# Designing a nanobody for a helix-turn-helix protein

The target is a helix-turn-helix domain-containing protein from Gammaproteobacteria, possibly just one domain of it. The site is mostly helical, includes a short loop, and mixes aromatic, aliphatic and charged side chains.

Target sequence: IPADPLVGIHEHPAQPWSLESLAARAGMSRSAFARSFHDTVGCTPGQYLQDWRIALVQRGLRQGRPLKQLADEVGYAGEAALSRAFKAQVGHSPRMWRKSSL

Starting nanobody: QVQLQESGGGLVQPGGSLRLSCAASGDVLDIYLVGWYRQSPGKQRELVATITSGGHTNHVYSVKGRFTISRENAKNAWYLQMNSLKPEDTGVYYCHAKTLDTEDSWGQGTQVTVSS

Predicted starting complex, target first:
Amino acid sequence: IPADPLVGIHEHPAQPWSLESLAARAGMSRSAFARSFHDTVGCTPGQYLQDWRIALVQRGLRQGRPLKQLADEVGYAGEAALSRAFKAQVGHSPRMWRKSSL
Amino acid sequence: QVQLQESGGGLVQPGGSLRLSCAASGDVLDIYLVGWYRQSPGKQRELVATITSGGHTNHVYSVKGRFTISRENAKNAWYLQMNSLKPEDTGVYYCHAKTLDTEDSWGQGTQVTVSS
């Protein structure tokens, strides 16, 4: 598994990572990186980034942190963008999910 | 810290089915990625399937269509449904969890043997 792209995603979730920028960080072509990442991690780099961002948001919501702040911290353009991505992935809006998780 | 315990392995004939379970305890809310790995005799541990906290799944080509990873959110448990088992599926199956603090946790493994 290429370690540098994972460290980048984990430490800088708000960065506008792309397949190209992650592959470059690994010193690999786009196709070789995508194949290696999938074979090692079990999902695409884009899916990994999205899952990482949403998991961080879920932890922040459990800590009582505001959605606007969380959106900025993980790289969504705003609350609306985060809410759409969150609902698509989790099945509930962040507000609904927070109430059911408390 | 996350602790994982696998169960459900055993001896089964070719074409048969097994369902592996992985129960998590400890800091379970910090788990963001769970995977099943297997280690066949004489080989290195290899990925079988993963599931994210968001429910997105991936399966390696050799098991696609035969194995299904899933999660039961209320029980902090993950499963690997294994159908149409083949002798080459024989090995020790390990549950793996990665946390938001980037820590890895592994279970002790459960033996799956596919033999007539």
């Amino acid at each position: 598994i290429p370690a540098d792209p994972l460290v980048g995603i984990h430490e800088h979730p708000a960065q506008p990572w792309s397949l190209e920028s992650l592959a470059a960080r690994a010193g690999m072509s786009r196709s070789a990186f995508a194949r290696s990442f999938h074979d090692t991690v079990g999902c695409t780099p884009g899916q990994y980034l999205q899952d990482w961002r949403i998991a961080l948001v879920q932890r922040g919501l459990r800590q009582g942190r505001p959605l606007k702040q969380l959106a900025d911290e993980v790289g969504y353009a705003g609350e609306a963008a985060l809410s759409r991505a969150f609902k698509a992935q989790v099945g509930h809006s962040p507000r609904m999910w927070r109430k059911s998780s408390l | 810290q996350v602790q994982l315990q696998e169960s459900g392995g055993g001896l089964v004939q070719p074409g048969g089915s097994l369902r592996l379970s992985c129960a998590a305890s400890g800091d379970v809310l910090d788990i963001y990625l769970v995977g099943w790995y297997r280690q066949s005799p004489g080989k290195q541990r290899e990925l079988v399937a993963t599931i994210t906290s968001g429910g997105h799944t991936n399966h390696v080509y050799s098991v696609k269509g035969r194995f299904t990873i899933s999660r039961e959110n209320a029980k902090n448990a993950w499963y690997l449904q294994m159908n149409s088992l083949k002798p080459e599926d024989t090995g020790v199956y390990y549950c793996h969890a990665k946390t938001l603090d980037t820590e890895d946790s592994w279970g002790q493994g459960t033996q799956v043997t596919v033999s007539s």

Structures and binding outcomes alike are computed, and none has been tested experimentally. Residues are numbered sequentially along each chain, without an antibody scheme. Every swap is in the binder and is made on the running best.

## CDR1 and the target's helices

What does Y32F do, given that binder Tyr32 hydrogen-bonds to target Tyr48 and lies against Tyr48 and Trp52?

Prediction: Computed affinity increases greatly, and this design becomes the running best. Phe32 gives up the hydrogen bond but keeps both aromatic neighbors and reaches target Asp51 and Ala55. Binder Asn58 and Thr102 also gain contacts. Without its hydroxyl, the ring probably settles better into this largely nonpolar patch.

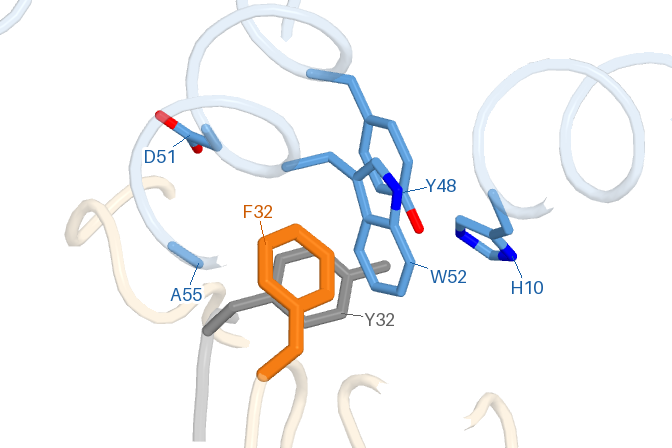
Y32F beside target Tyr48, Asp51, Trp52 and Ala55, with the old side chain gray, the new one orange and target residues blue. Each close-up shows one of several predicted models, with close polar atoms joined by dashes; the text follows the consensus of the predictions, so the two can differ.

Binder Leu29 rests on target Arg62 and hydrogen-bonds to it through the backbone. What about L29D?

Prediction: Predicted affinity holds steady, so Leu29 stays. Asp29 forms a salt bridge with Arg62 but loses the backbone bond, perhaps an even trade.

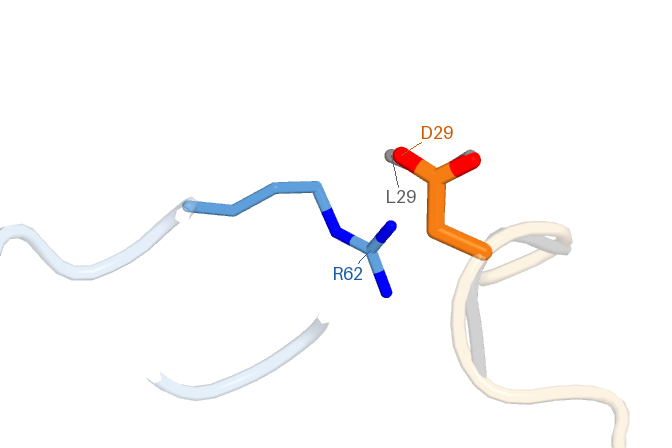
L29D next to target Arg62.

How does L29I + F32Y + K98N fare? Leu29 meets target Arg62, Phe32 sits in the aromatic patch, and Lys98 grazes target His10.

Prediction: The design is expected to reduce affinity sharply, and no reliable pose emerges. Restoring the hydroxyl at 32 plausibly contributes, though the starting nanobody docks with it.

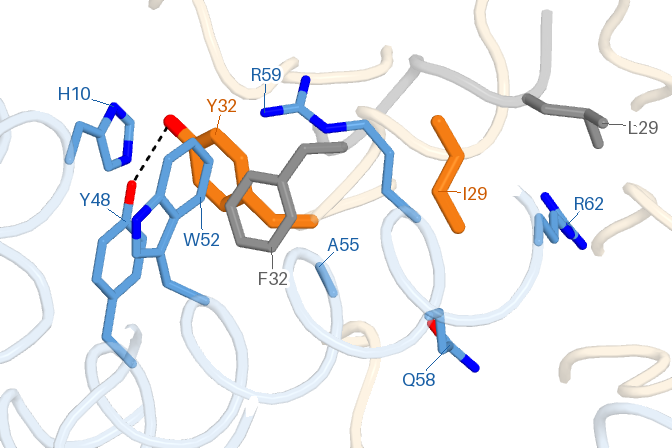
F32Y and L29I, with target Tyr48, Trp52 and Arg62.

## CDR2 and CDR3 contacts

Binder His56 touches target Cys43 and Gln47 and hydrogen-bonds to Asp51. Binder Asp101 pairs with target Arg59, and Thr102 contacts target His10 and Trp52. What follows from H56Y + D101E + T102M?

Prediction: Predicted affinity decreases. Glu101 keeps the salt bridge, but Tyr56 touches Asp51 without a hydrogen bond and Met102 leaves Trp52. Either loss could matter.

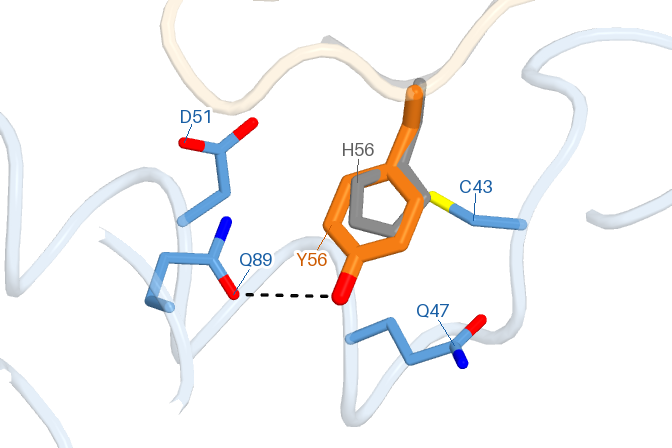
H56Y near target Cys43, Gln47 and Asp51.

What about N58H + D101S + T102G? Asn58 hydrogen-bonds to the backbone of target Thr40 and touches Val41 and Gly42, while the other two hold Arg59, His10 and Trp52.

Prediction: A large drop in affinity is expected. His58 retains only Gly42, Ser101 hardly reaches Arg59, and Gly102 has no stable partner. Binder Asp30 takes over the pairing with Arg59, apparently too little compensation.

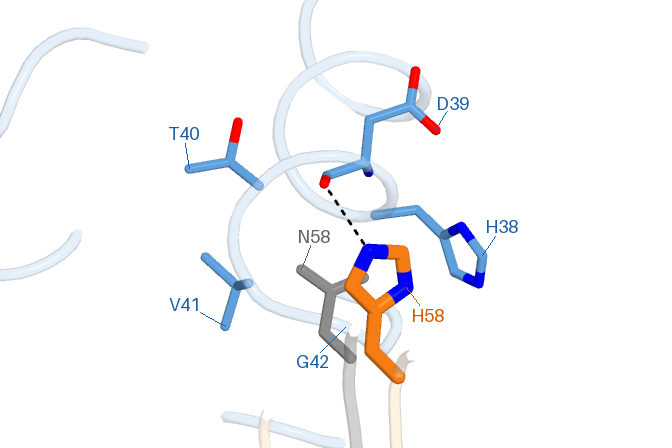
N58H along target residues His38 to Gly42.

Binder Leu100 nestles among target Trp52, Ala55, Leu56 and Arg59, while Leu29 and Asp101 engage Arg62 and Arg59. What does L29E + L100Y + D101G bring?

Prediction: Modelled affinity falls steeply, with no dependable pose. Tyrosine may be too bulky for the leucine's niche, and glycine cannot form a salt bridge, but their effects cannot be separated.

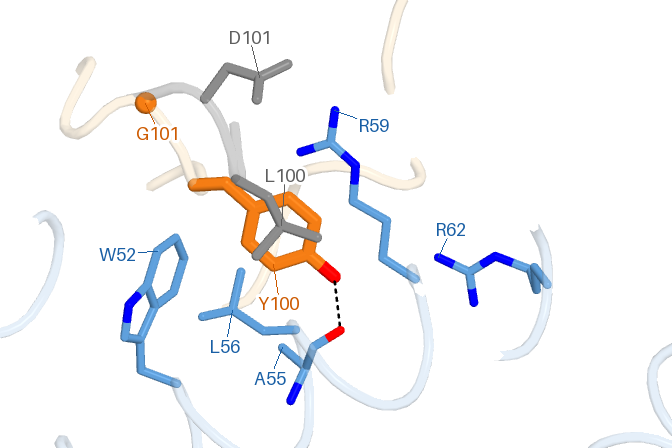
L100Y and D101G facing target Trp52, Leu56 and Arg59.

How does F32N + G54R + T102G compare? Phe32 and Thr102 share target Trp52, and Gly54 skims target Asp51 and Gln89.

Prediction: These swaps are expected to reduce affinity greatly and leave the placement uncertain. A small polar asparagine probably cannot cover the surface that the phenyl ring does.

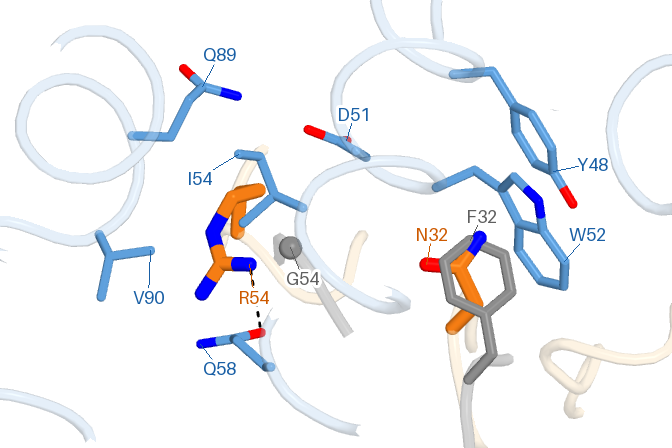
F32N and G54R, with target Tyr48, Asp51, Trp52 and Gln89.

## Around target Thr40, Tyr48 and Asp51

Binder Thr52 touches target Tyr48 and hydrogen-bonds to Asp51, Asn58 bonds to Thr40, and Leu29 meets Arg62. What happens with L29E + T52L + N58F?

Prediction: Expected affinity is about the same, and the running best stands. Glu29 adds a salt bridge to Arg62 while keeping the backbone bond, Leu52 keeps only Tyr48, and Phe58 spreads over target Asp39 to Gly42. These gains may offset the hydrogen bonds lost at 52 and 58.

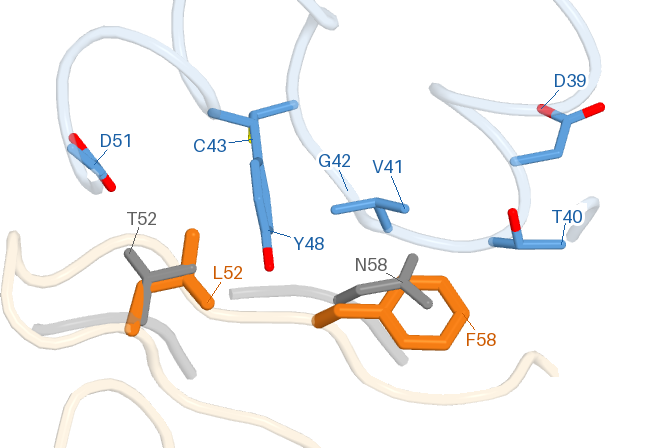
N58F and T52L beside target Asp39 to Cys43, Tyr48 and Asp51.

What of F32I + S53K + L100R, where Phe32 and Leu100 flank target Trp52 and Ser53 brushes target Asp51 and Ala55?

Prediction: Predicted affinity decreases sharply, and the complex is unresolved. Isoleucine lacks the flat ring, and Arg100 would bring positive charge near target Arg59; either could be responsible.

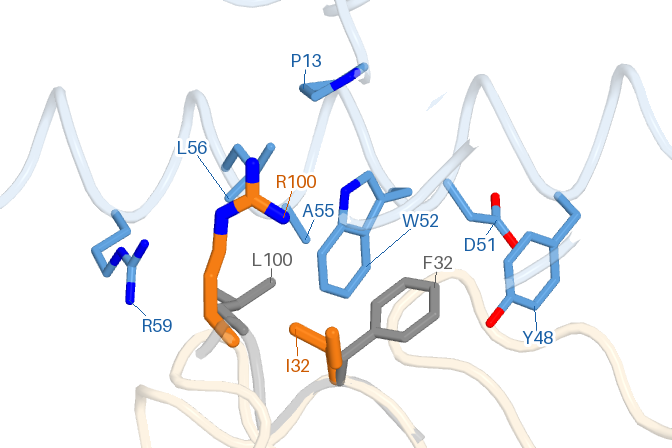
L100R and F32I laid onto the earlier design's pose, near target Tyr48, Trp52 and Arg59.

Binder Asn58 lies along target Val41 and Gly42, bonded to the Thr40 backbone. What does N58R do alone?

Prediction: It is expected to reduce affinity. Arg58 hydrogen-bonds to the backbones of both Asp39 and Thr40, while binder Thr102 slips off target Trp52. The contacts do not clearly explain the decline.

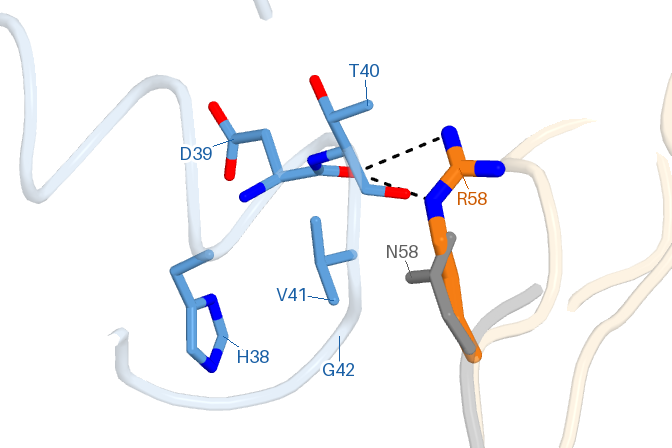
N58R alongside target Asp39, Thr40, Val41 and Gly42.

How about F32I + T52N + L100Y, which replaces the residues covering target Trp52 and the threonine bonded to Asp51?

Prediction: Computed affinity is far lower, and no trustworthy pose is found. Reshaping both nonpolar side chains at once probably spoils their fit.

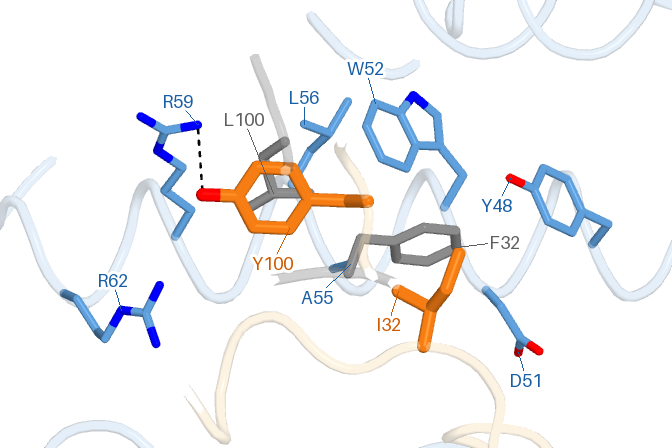
L100Y and F32I around target Tyr48, Trp52, Ala55 and Leu56.

Binder Gly54 sits just off target Asp51, His56 bonds to it, and Thr102 touches His10 and Trp52. What comes of G54R + H56Y + T102G?

Prediction: Predicted affinity decreases. Arg54 forms a salt bridge with Asp51 and bonds to the backbone of target Gln89. However, positions 52 and 56 lose their bonds to Asp51, Leu29 loses its bond to Arg62, and Gly102 makes little contact. The losses seem to outweigh the gains.

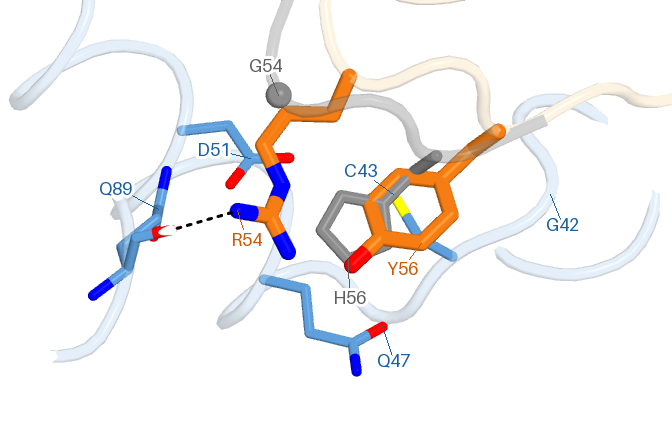
H56Y and G54R near target Cys43, Asp51 and Gln89.

## From target His10 to Asp51

What does F32Y + K98H + T102S do? Phe32 occupies the aromatic patch, Thr102 contacts target His10 and Trp52, and Lys98 only approaches His10.

Prediction: Affinity is expected to fall markedly, with no credible pose. The hydroxyl at 32 is again a suspect, though not an isolated one.

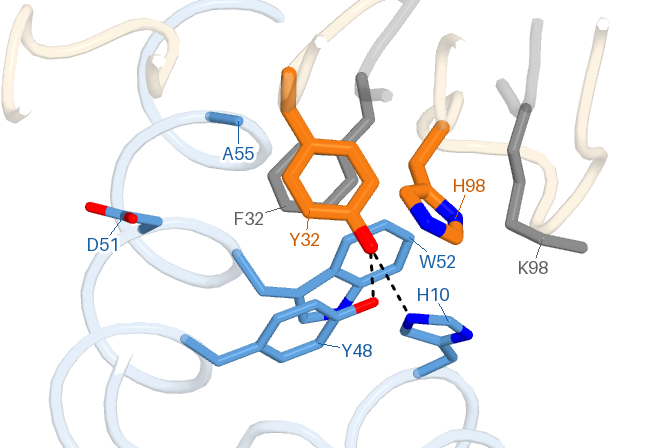
F32Y and K98H beside target His10, Tyr48 and Trp52.

Binder Val34 has no lasting target contact, Thr52 meets Tyr48 and Asp51, and Lys98 is at the edge of His10. How does V34M + T52R + K98R fare?

Prediction: The design is expected to enhance affinity and becomes the running best. Arg52 forms a salt bridge with target Asp51 and touches Gln47, Arg98 lies against target Val41 and Tyr48, and Met34 stays off the target. The pose shifts: binder Asp30 pairs with Arg62, and binder Tyr37 and Thr50 bond to the backbones of Thr40 and Gly42, while His56 loses its contacts. The arginines are plausible contributors, but no swap is tested alone.

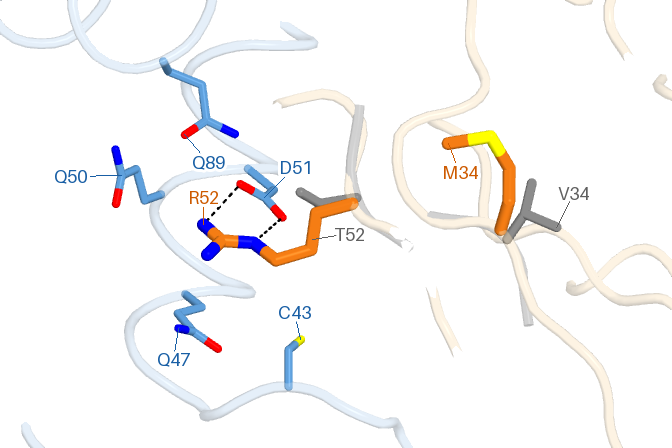
T52R and V34M, with the old binder laid onto the new pose, and target Gln47 and Asp51.

What about R52N + R98K + T102S, with Arg52 paired to target Asp51, Arg98 on Val41 and Tyr48, and Thr102 on His10?

Prediction: Modelled affinity decreases. Asn52 offers Asp51 only a neutral hydrogen bond, Lys98 loses Val41, and Ser102 disengages. Giving up both charge pairing and packing is the likely cost.

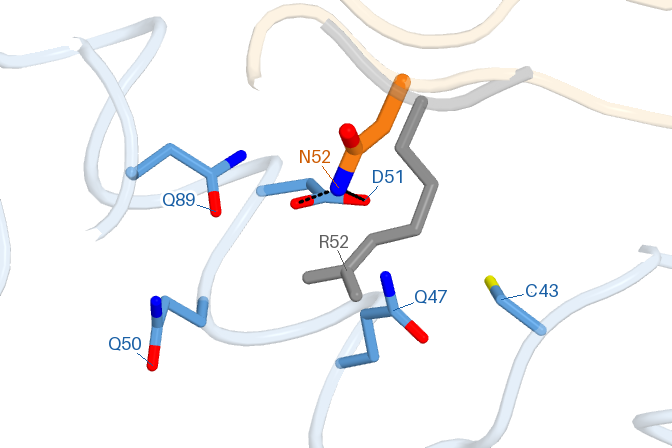
R52N near target Gln47 and Asp51.

Binder Asp30 and Arg52 pair with target Arg62 and Asp51, and Ser53 grazes Gln89. What follows from D30E + R52E + S53T?

Prediction: Predicted affinity decreases greatly. Glu30 switches to target Arg59, Thr53 makes scant contact, and Glu52 puts negative charge beside Asp51. Binder Tyr37 also loses Thr40, and Arg98 loses Tyr48. Repulsion at 52 probably contributes, despite new bonds from binder His56 and Asp101.

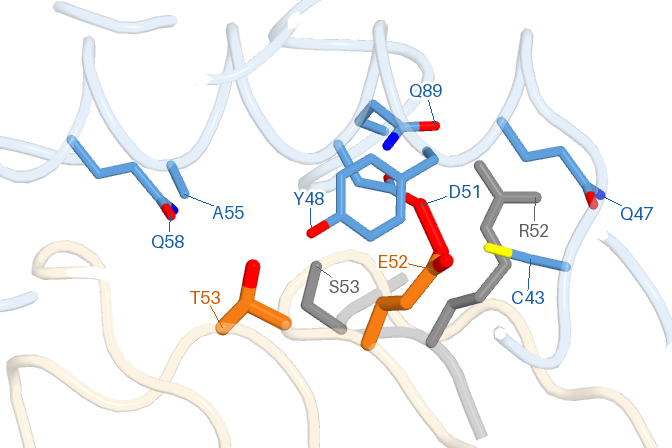
R52E and S53T, with target Gln47, Asp51, Ala55 and Gln89.

## The whole interface

The best design carries Y32F + V34M + T52R + K98R. Its interface is modelled with confidence, and its predicted affinity is far above that of the start.

Final nanobody: QVQLQESGGGLVQPGGSLRLSCAASGDVLDIFLMGWYRQSPGKQRELVATIRSGGHTNHVYSVKGRFTISRENAKNAWYLQMNSLKPEDTGVYYCHARTLDTEDSWGQGTQVTVSS

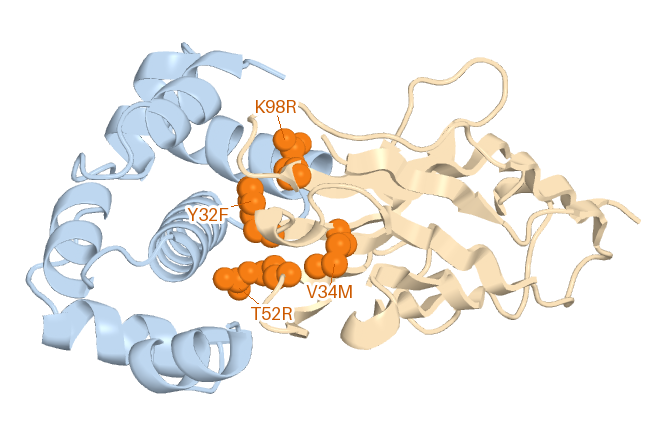
The final complex, with the target pale blue, the binder pale orange and side chains that differ from the start as orange spheres.

The predictions favor a nonpolar core around target Trp52. Phenylalanine at binder position 32 has the clearest support, and leucine at 100 and threonine at 102 appear worth keeping, although neither is changed alone. Around that core, the favored design has Arg52 facing target Asp51, Arg98 on target Val41 and Tyr48, and Asp30 facing target Arg62. Binder Tyr37 and Thr50 supply hydrogen bonds to the target backbone, and position 29 tolerates leucine or an acid.

The predictions disfavor tyrosine at 32 and arginine at 58. With less certainty, because the swaps come in groups, they also argue against a nonaromatic residue at 32, a bulky or positive one at 100, tyrosine at 56, a smaller residue at 102, and an acid at 52.